# Fitting a minibinder to a B12-binding domain protein

The starting design was a 64-residue minibinder of three helices, modelled against a B12-binding domain containing protein from Heliomicrobium modesticaldum.

Target sequence: MNRINVAQEHYCSAATQMIMAQLYPFVFSGPSKNRRLVATSVSGELHEIGIRMVADFLEMDGWDTYYLGASTPAANVVQALRDNNAQVLALSATMTFHVRNVEDMIRVVRAAKDVGNVKIMVGGYPFNIEKDLWRQVGADAYAADALAAVDTANRLVTGE

Starting binder sequence: SEETALKRAILAALYGLEDGMSREEVIDQALYQAGSKDPKTREKVRELVKAIIDEHNELERALN

Predicted complex (target, then binder):
Amino acid sequence: MNRINVAQEHYCSAATQMIMAQLYPFVFSGPSKNRRLVATSVSGELHEIGIRMVADFLEMDGWDTYYLGASTPAANVVQALRDNNAQVLALSATMTFHVRNVEDMIRVVRAAKDVGNVKIMVGGYPFNIEKDLWRQVGADAYAADALAAVDTANRLVTGE
Amino acid sequence: SEETALKRAILAALYGLEDGMSREEVIDQALYQAGSKDPKTREKVRELVKAIIDEHNELERALN
């Protein structure tokens, strides 16, 4: 679920909203796969388009996606995974100094008994430029972009 | 599929317009995110995205 606060209403212009309303039934008409994903960014970025696009592309692919706002505390991420019975957690980071936050988030999630075995996929610029970084932070997979994220999320739940 | 590529292109174009991308940037992102190498599909993506951009610009002018 995407959240747009009142102070940021200008990010969803009236023109864009009108066009989306016309196209929404066409774009989101596919059958459900009964798969659930929580998505969040550890960055406090104004431009979260990448992770939001990942969530929407997965929604198109039949997933139920739950987008949490940027900089969501780890305890809230754990609760969201629990509340939604999520199979995959998608984490993005924009800057290399955010990698510690990703590692810390994964550590907290793994320590929670009931959700610790959730599949964790990471993405963003730091993971694109350093080949094994996703393994070092303890993720199960890496996706270079939204297209790859759809394929990767599906493989994570099928065990391929 | 062509239908899936068109759907991805629609979403990518609207995100690009919301983010303030130029016309060419919106088209390029939509083509990238459509994820198709088929020339016929890519041409349909271009035409659809151009129409979306034109409608967006007309609506913005009407609101101003």
């Amino acid at each position: 679920m995407n959240r747009i606060n009142v102070a940021q209403e200008h990010y969803c212009s009236a023109a864009t909203q009108m066009i989306m309303a016309q196209l929404y039934p066409f774009v989101f008409s596919g059958p459900s796969k009964n798969r659930r994903l929580v998505a969040t960014s550890v960055s406090g970025e104004l431009h979260e388009i990448g992770i939001r696009m990942v969530a929407d592309f997965l929604e198109m692919d039949g997933w139920d996606t739950y987008y949490l706002g940027a900089s969501t505390p780890a305890a809230n991420v754990v609760q969201a995974l629990r509340d939604n019975n999520a199979q995959v957690l998608a984490l993005s980071a924009t800057m290399t100094f955010h990698v510690r936050n990703v590692e810390d988030m994964i550590r907290v999630v793994r320590a929670a008994k009931d959700v610790g075995n959730v599949k964790i996929m990471v993405g963003g610029y730091p993971f694109n430029i350093e080949k094994d970084l996703w393994r070092q932070v303890g993720a199960d997979a890496y996706a270079a972009d939204a297209l790859a994220a759809v394929d990767t999320a599906n493989r994570l739940v099928t065990g391929e | 599929s062509e239908e899936t590529a068109l759907k991805r292109a629609i979403l990518a174009a609207l995100y690009g317009l919301e983010d303030g991308m130029s016309r060419e940037e919106v088209i390029d992102q939509a083509l990238y995110q459509a994820g198709s190498k088929d020339p016929k599909t890519r041409e349909k993506v271009r035409e659809l995205v151009k129409a979306i951009i034109d409608e967006h610009n007309e609506l913005e002018r009407a609101l101003n």

Helix 1 made most of the contacts. Its Ile10, Leu11 and Leu14 lay on a largely hydrophobic stretch of the target that included Ile19, Met20, Phe26, Val27 and Phe57, while its Tyr15 and Glu18 supplied hydrogen bonds. Helix 2 reached the target's Met53, Phe57 and Asp145, and helix 3 rested along the target's Ala14, Ala15, Met18 and Ile19.

Every structure and every effect on binding described here came from computation, not from an experiment. Each candidate was made from the best design up to that point, called the parent, and compared with it.

## The flanking helices and the start of helix 1

Together, Q33A and I52L in the binder's contact region were predicted to disfavor binding. Gln33 had lain against the target's Met53 and Phe57, and the shorter alanine reached only Phe57. The binder's Leu52 merely grazed the target's Ile19, where isoleucine had packed. Either loss could have mattered, and neither edit was kept.

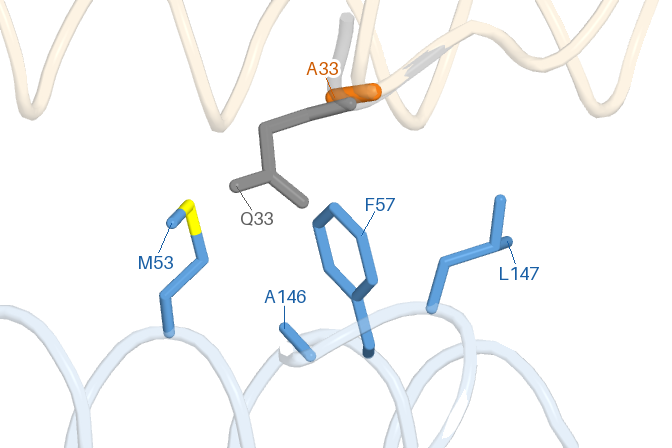
Q33A beside the target's Met53 and Phe57, with the old side chain in gray, the new one in orange and target residues in blue. Throughout, dashed lines are the polar contacts of just the one model drawn; the text counts only contacts that most of the models share.

Consider E3L, which tended to leave predicted binding alone. Leucine rested on the target's Phe26 just as glutamate had, so a greasier side chain seemed to add little there. The parent stayed.

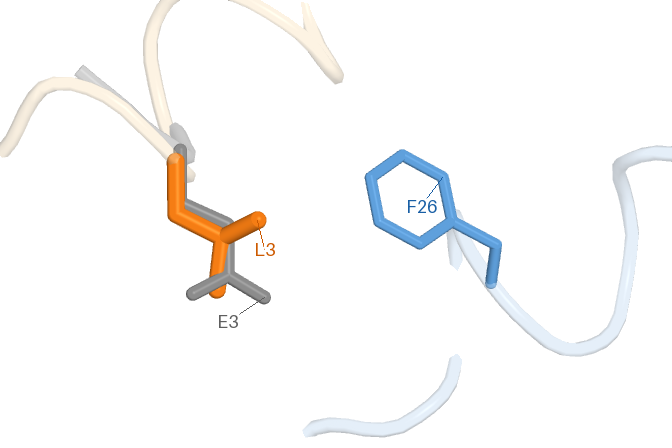
E3L next to the target's Phe26.

The model suggested that R8F with I52Y left affinity far lower than before. The binder's Arg8 had touched the target's Phe57 and Leu147, and its Ile52 the target's Ile19. With both aromatic rings installed, the binder could not be placed reliably, so there were no new contacts to explain the result. The pair was dropped.

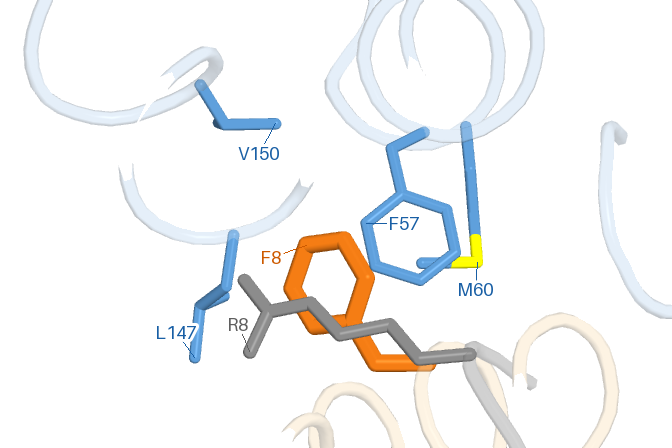
R8F with the target's Phe57, Met60, Leu147 and Val150.

## Helix 1, from the target's Phe57 to its loop

Think of R8Q with E18K as a large downgrade to predicted binding. The binder's Gln8 traded the target's Leu147 for Met60. Its Glu18 had hydrogen-bonded to the target's Thr16 and Ser13 backbone, whereas Lys18 only brushed Thr16. Lysine cannot accept hydrogen bonds as a carboxylate does, which may have contributed, and both edits were discarded.

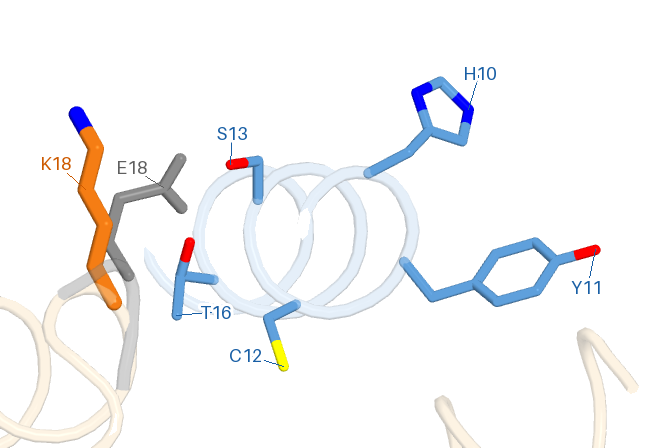
E18K near the target's loop from His10 to Ser13, and Thr16.

There was reason to expect that E18D made binding stronger. Aspartate kept glutamate's contacts and added hydrogen bonds to the target's Cys12 backbone and Ser13 side chain. The binder's Leu14 and Tyr15 also picked up the target's Tyr11. Being one carbon shorter, the acid probably fitted the loop more closely. This candidate became the parent.

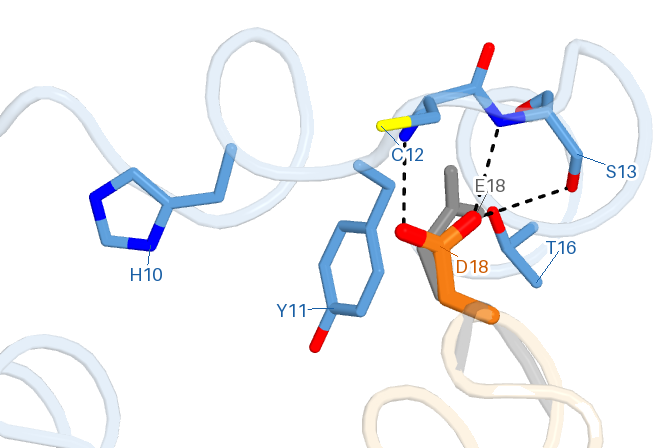
E18D with the target's Tyr11, Cys12, Ser13 and Thr16.

In combination, R8S and I52T strongly disfavored binding in the model. In the parent, Arg8 spanned the target's Phe57, Met60 and Leu147, but little Ser8 touched only Phe57. Binder position 52 was marginal before and after, and contacts from the binder's Glu3, Lys7 and Ile10 fell away. Lost coverage at position 8 was a plausible cause, though not an isolated one. The parent stood.

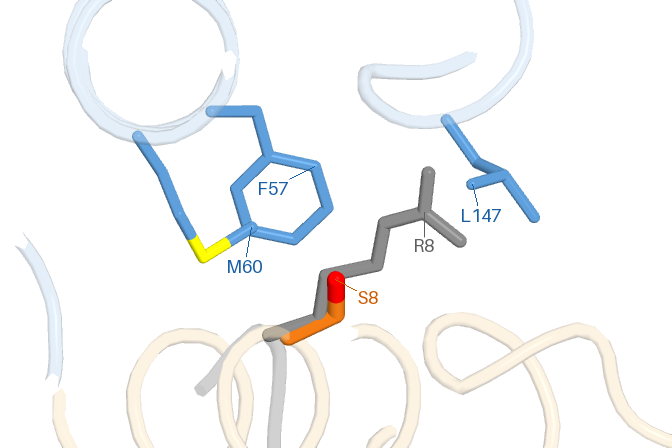
R8S facing the target's Phe57, Met60 and Leu147.

## The middle of helix 1

Consider L11K with D18M, which sharply worsened predicted binding. The binder's Leu11 had sat among the target's Met20, Val27, Phe28, Phe57 and Met60, and its Asp18 had bonded to the loop. One edit put a charge in oily surroundings and the other removed a carboxylate, but no dependable structure emerged to show their effects. Neither was retained.

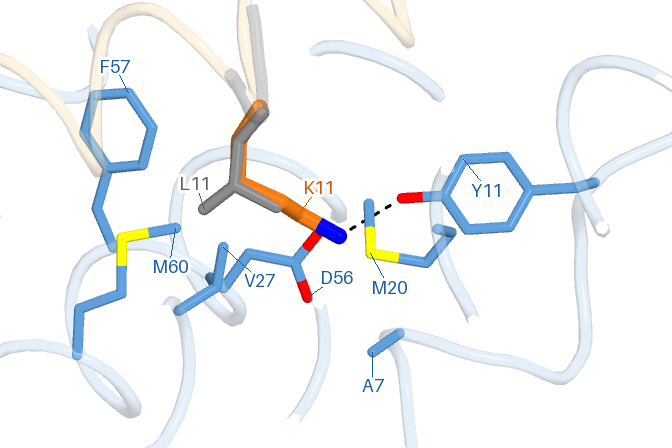
L11K among the target's Tyr11, Met20, Val27, Asp56, Phe57 and Met60.

The model suggested that L11K with G35S left affinity much lower. The binder's Lys11 formed salt bridges with the target's Glu9 and Asp56 but lost Phe57, and its Lys7 gave up hydrogen bonds to the target's Phe26 backbone and Ser29. Ser35, in a binder loop, settled against the target's Leu147. The new contacts apparently could not make up for the losses, and the parent was unchanged.

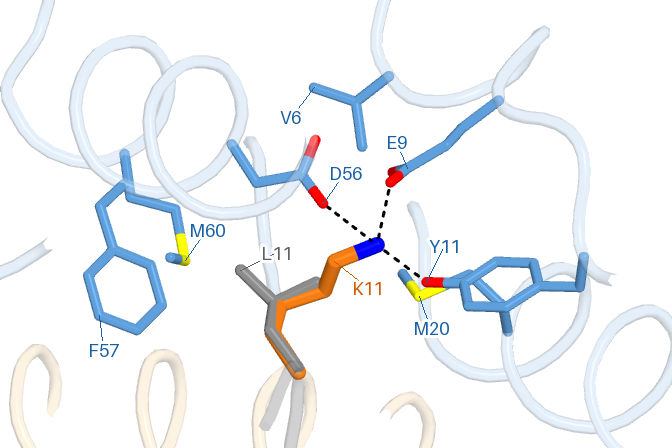
L11K with the target's Glu9, Tyr11, Met20, Asp56, Phe57 and Met60.

## Helix 2 beside the target's Met53 and Asp145

Think of Y32H with Q33L as a predicted upgrade to binding. The binder's His32 preserved tyrosine's hydrogen bond to the target's Asp145. Its Leu33 covered the target's Met53 and Phe57, as glutamine had, and also reached Asp145. Leucine would suit those nonpolar methionine and phenylalanine side chains, although the credit belonged to the pair. Both edits were carried forward.

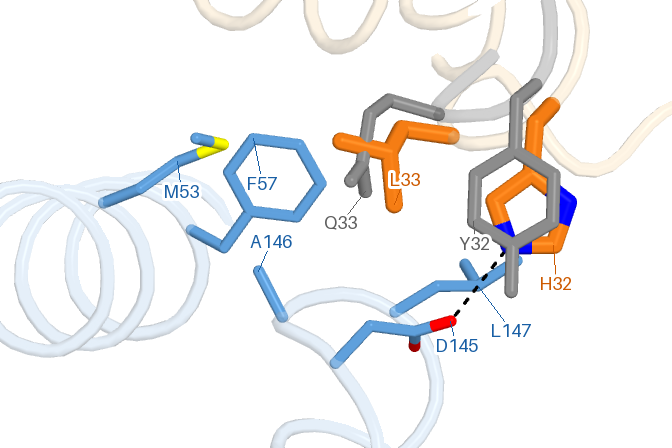
Q33L and Y32H beside the target's Met53, Phe57 and Asp145.

There was reason to expect that L33E made binding weaker. Glutamate still touched the target's Met53 and Phe57 but no longer Asp145, and the binder's His32 lost its hydrogen bond to that residue. Repulsion between the two acids was a likely explanation, along with placing charge on a hydrophobic patch. Leu33 stayed.

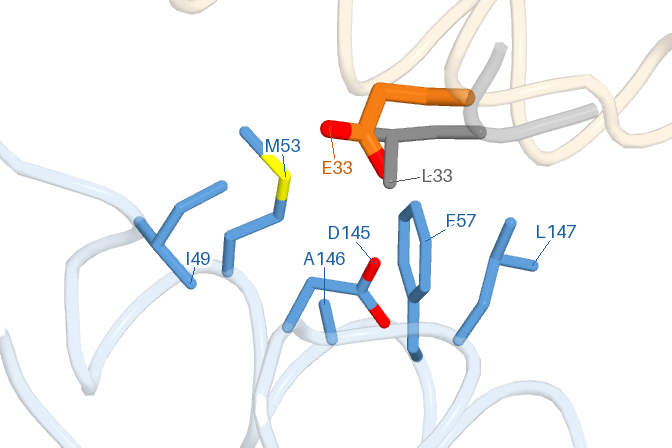
L33E near the target's Met53, Phe57 and Asp145.

## Helix 1 around the target's Asp56

On its own, L11K at the center of the interface was predicted to disfavor binding heavily. Lysine made a salt bridge to the target's Asp56 and a hydrogen bond to its Tyr11, yet again lost Phe57, and the binder's Lys7 again shed its hydrogen bonds. This single edit showed that lysine was enough to do the damage, probably because burying a charge cost more than the salt bridge repaid. It was rejected.

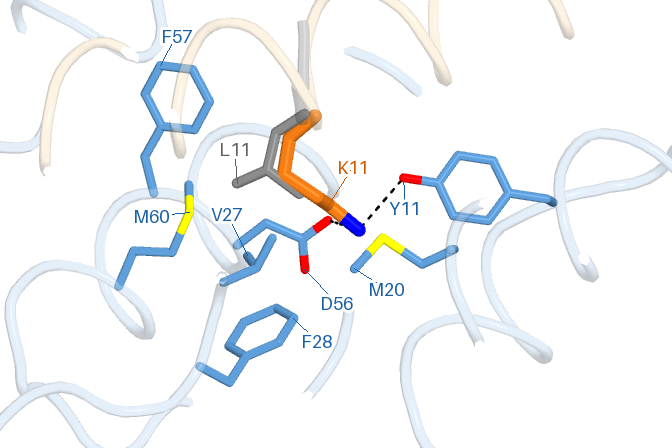
L11K with the target's Tyr11, Val27, Phe28, Asp56 and Phe57.

Consider L14I with Y15V, which tended to worsen modelled binding. The binder's Ile14 kept all of leucine's partners. Its Val15, however, lost tyrosine's hydrogen bonds to the target's Asp56 and Arg52 backbone, along with packing on those residues and His10. That made the small, nonpolar valine the likelier culprit, and the pair was set aside.

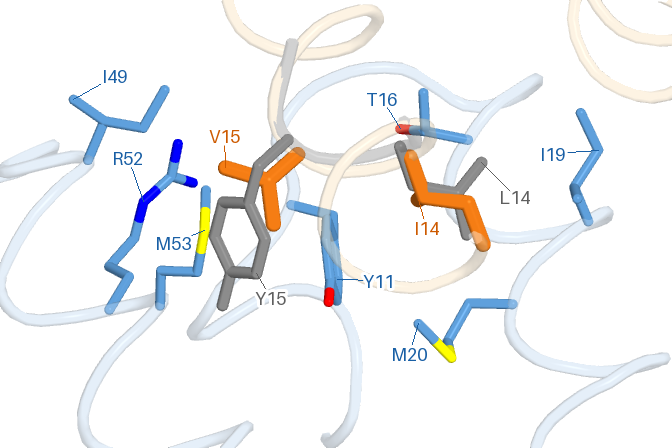
Y15V and L14I with the target's Tyr11, Thr16, Ile19, Met20, Ile49, Arg52 and Met53.

## Helix 3 and its neighbors on helix 1

The model suggested that E60L left affinity about where it was. The binder's Glu60 had hardly reached the target's Ala15, and leucine made firmer contact. So small a patch at the rim presumably offered little to bury. The edit was not adopted.

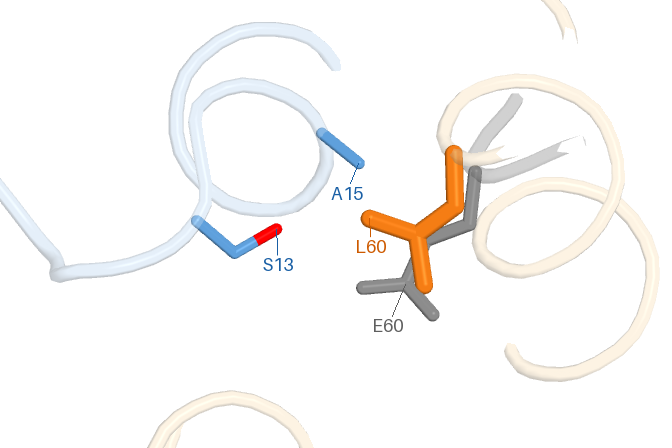
E60L near the target's Ser13 and Ala15.

Think of L11I with H56F as neutral for predicted binding. The binder's Ile11 held leucine's contacts and added the target's Met60, while its Phe56 extended from the target's Ala15 to Thr16. Position 11 thus seemed to tolerate another branched hydrophobic residue, but the added contacts brought no clear gain. The parent remained.

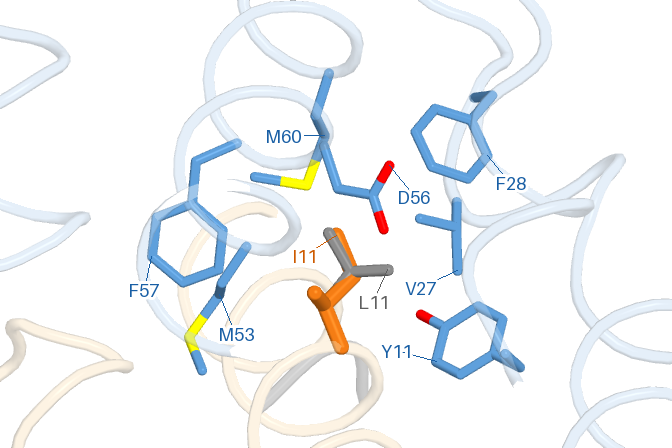
L11I among the target's Val27, Phe28, Asp56, Phe57 and Met60.

## The polar and aromatic contacts of helix 1

There was reason to expect that Y15H with D18A made binding neither stronger nor weaker. The binder's His15 kept a hydrogen bond to the target's Asp56 and formed one to its Tyr11, while losing the one to its Arg52 backbone. The binder's Ala18 gave up the loop hydrogen bonds altogether. The contacts did not explain why this cost so little, though histidine may have compensated. Neither edit was taken up.

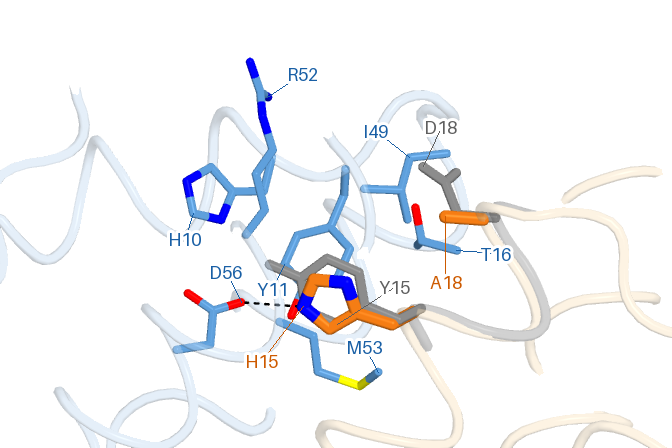
Y15H and D18A with the target's Tyr11, Thr16, Arg52, Met53 and Asp56.

Together, T4I and R8Y near the start of helix 1 were predicted to favor binding. The binder's Ile4 packed against the target's Met60, which threonine had only skimmed. Its Tyr8 met the same target residues as arginine, Phe57, Met60 and Leu147, but offered them an uncharged ring. Either edit could have improved the hydrophobic fit, and both entered the new parent.

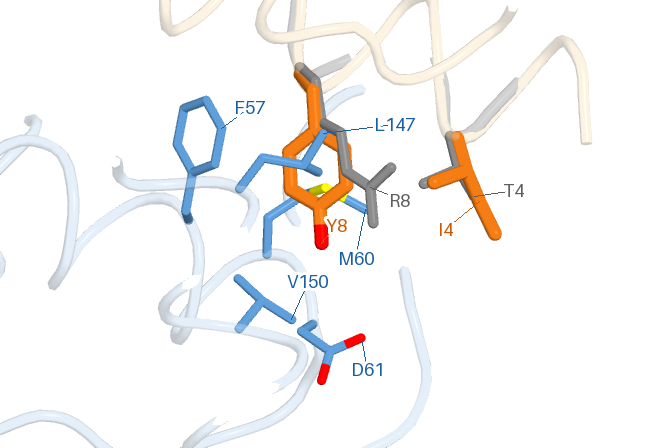
R8Y and T4I beside the target's Phe57, Met60 and Leu147.

Consider Y8R with Q29E, which tended to worsen predicted binding. The restored Arg8 touched the same target residues as tyrosine, while binder position 29 went from a faint contact with the target's Met53 to no lasting one. The result fitted a preference for tyrosine at position 8, although the new acid could also have been responsible. The parent was kept.

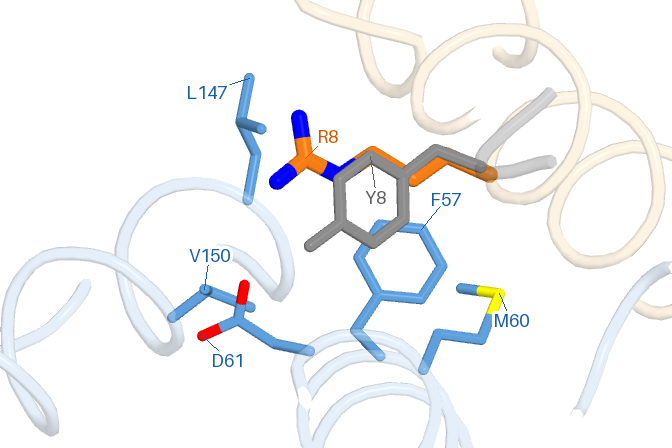
Y8R facing the target's Phe57, Met60 and Leu147.

The model suggested that Y15F left affinity lower than before. Phenylalanine packed on the same target residues as tyrosine, but without the hydroxyl it could not hydrogen-bond to the target's Asp56 or Arg52 backbone. The polar tip evidently mattered, which also fitted the earlier tolerance of histidine. Tyr15 stayed.

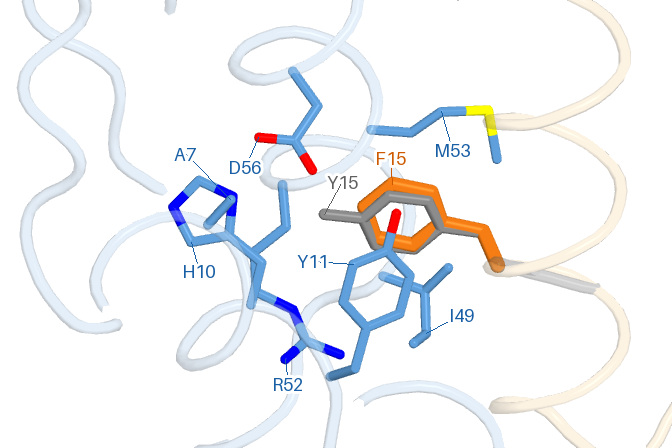
Y15F with the target's Tyr11, Ile49, Arg52, Met53 and Asp56.

## The whole interface

The best design carried T4I, R8Y, E18D, Y32H and Q33L. Its predicted binding was far better than the starting design's, and its interface was modelled with confidence.

Final binder sequence: SEEIALKYAILAALYGLDDGMSREEVIDQALHLAGSKDPKTREKVRELVKAIIDEHNELERALN

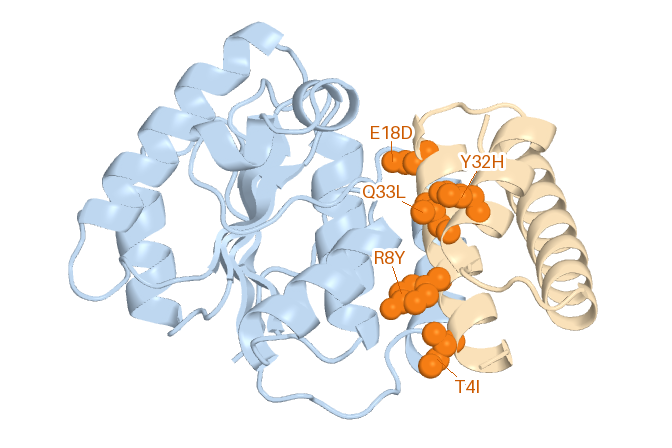
The final complex, with the target in pale blue, the binder in pale orange and side chains that differ from the start as orange spheres.

For this target, the predictions favored a hydrophobic face on helix 1 with well-placed polar groups beside it. Binder position 11 needed a nonpolar side chain, leucine or perhaps isoleucine, against the target's Val27, Phe28 and Phe57, flanked by the binder's Ile10 and Leu14. The binder's Ile4 and Tyr8, as a pair, suited the target's patch of Phe57, Met60 and Leu147.

Binder position 15 did best with a ring able to hydrogen-bond to the target's Asp56. At position 18, aspartate was favored over glutamate for the target's loop, though alanine was tolerated alongside the binder's His15. On helix 2, the favored pairing was His32 bonded to the target's Asp145 and Leu33 covering the target's Met53 and Phe57.

The predictions argued against lysine at binder position 11, glutamate at 33 and removing the hydrogen-bonding group at 15. Shrinking position 8 or changing Ile52 also went with weaker predicted binding, though only in paired edits. Extra hydrophobic side chains at the binder's rim, at positions 3, 56 and 60, brought no clear predicted benefit.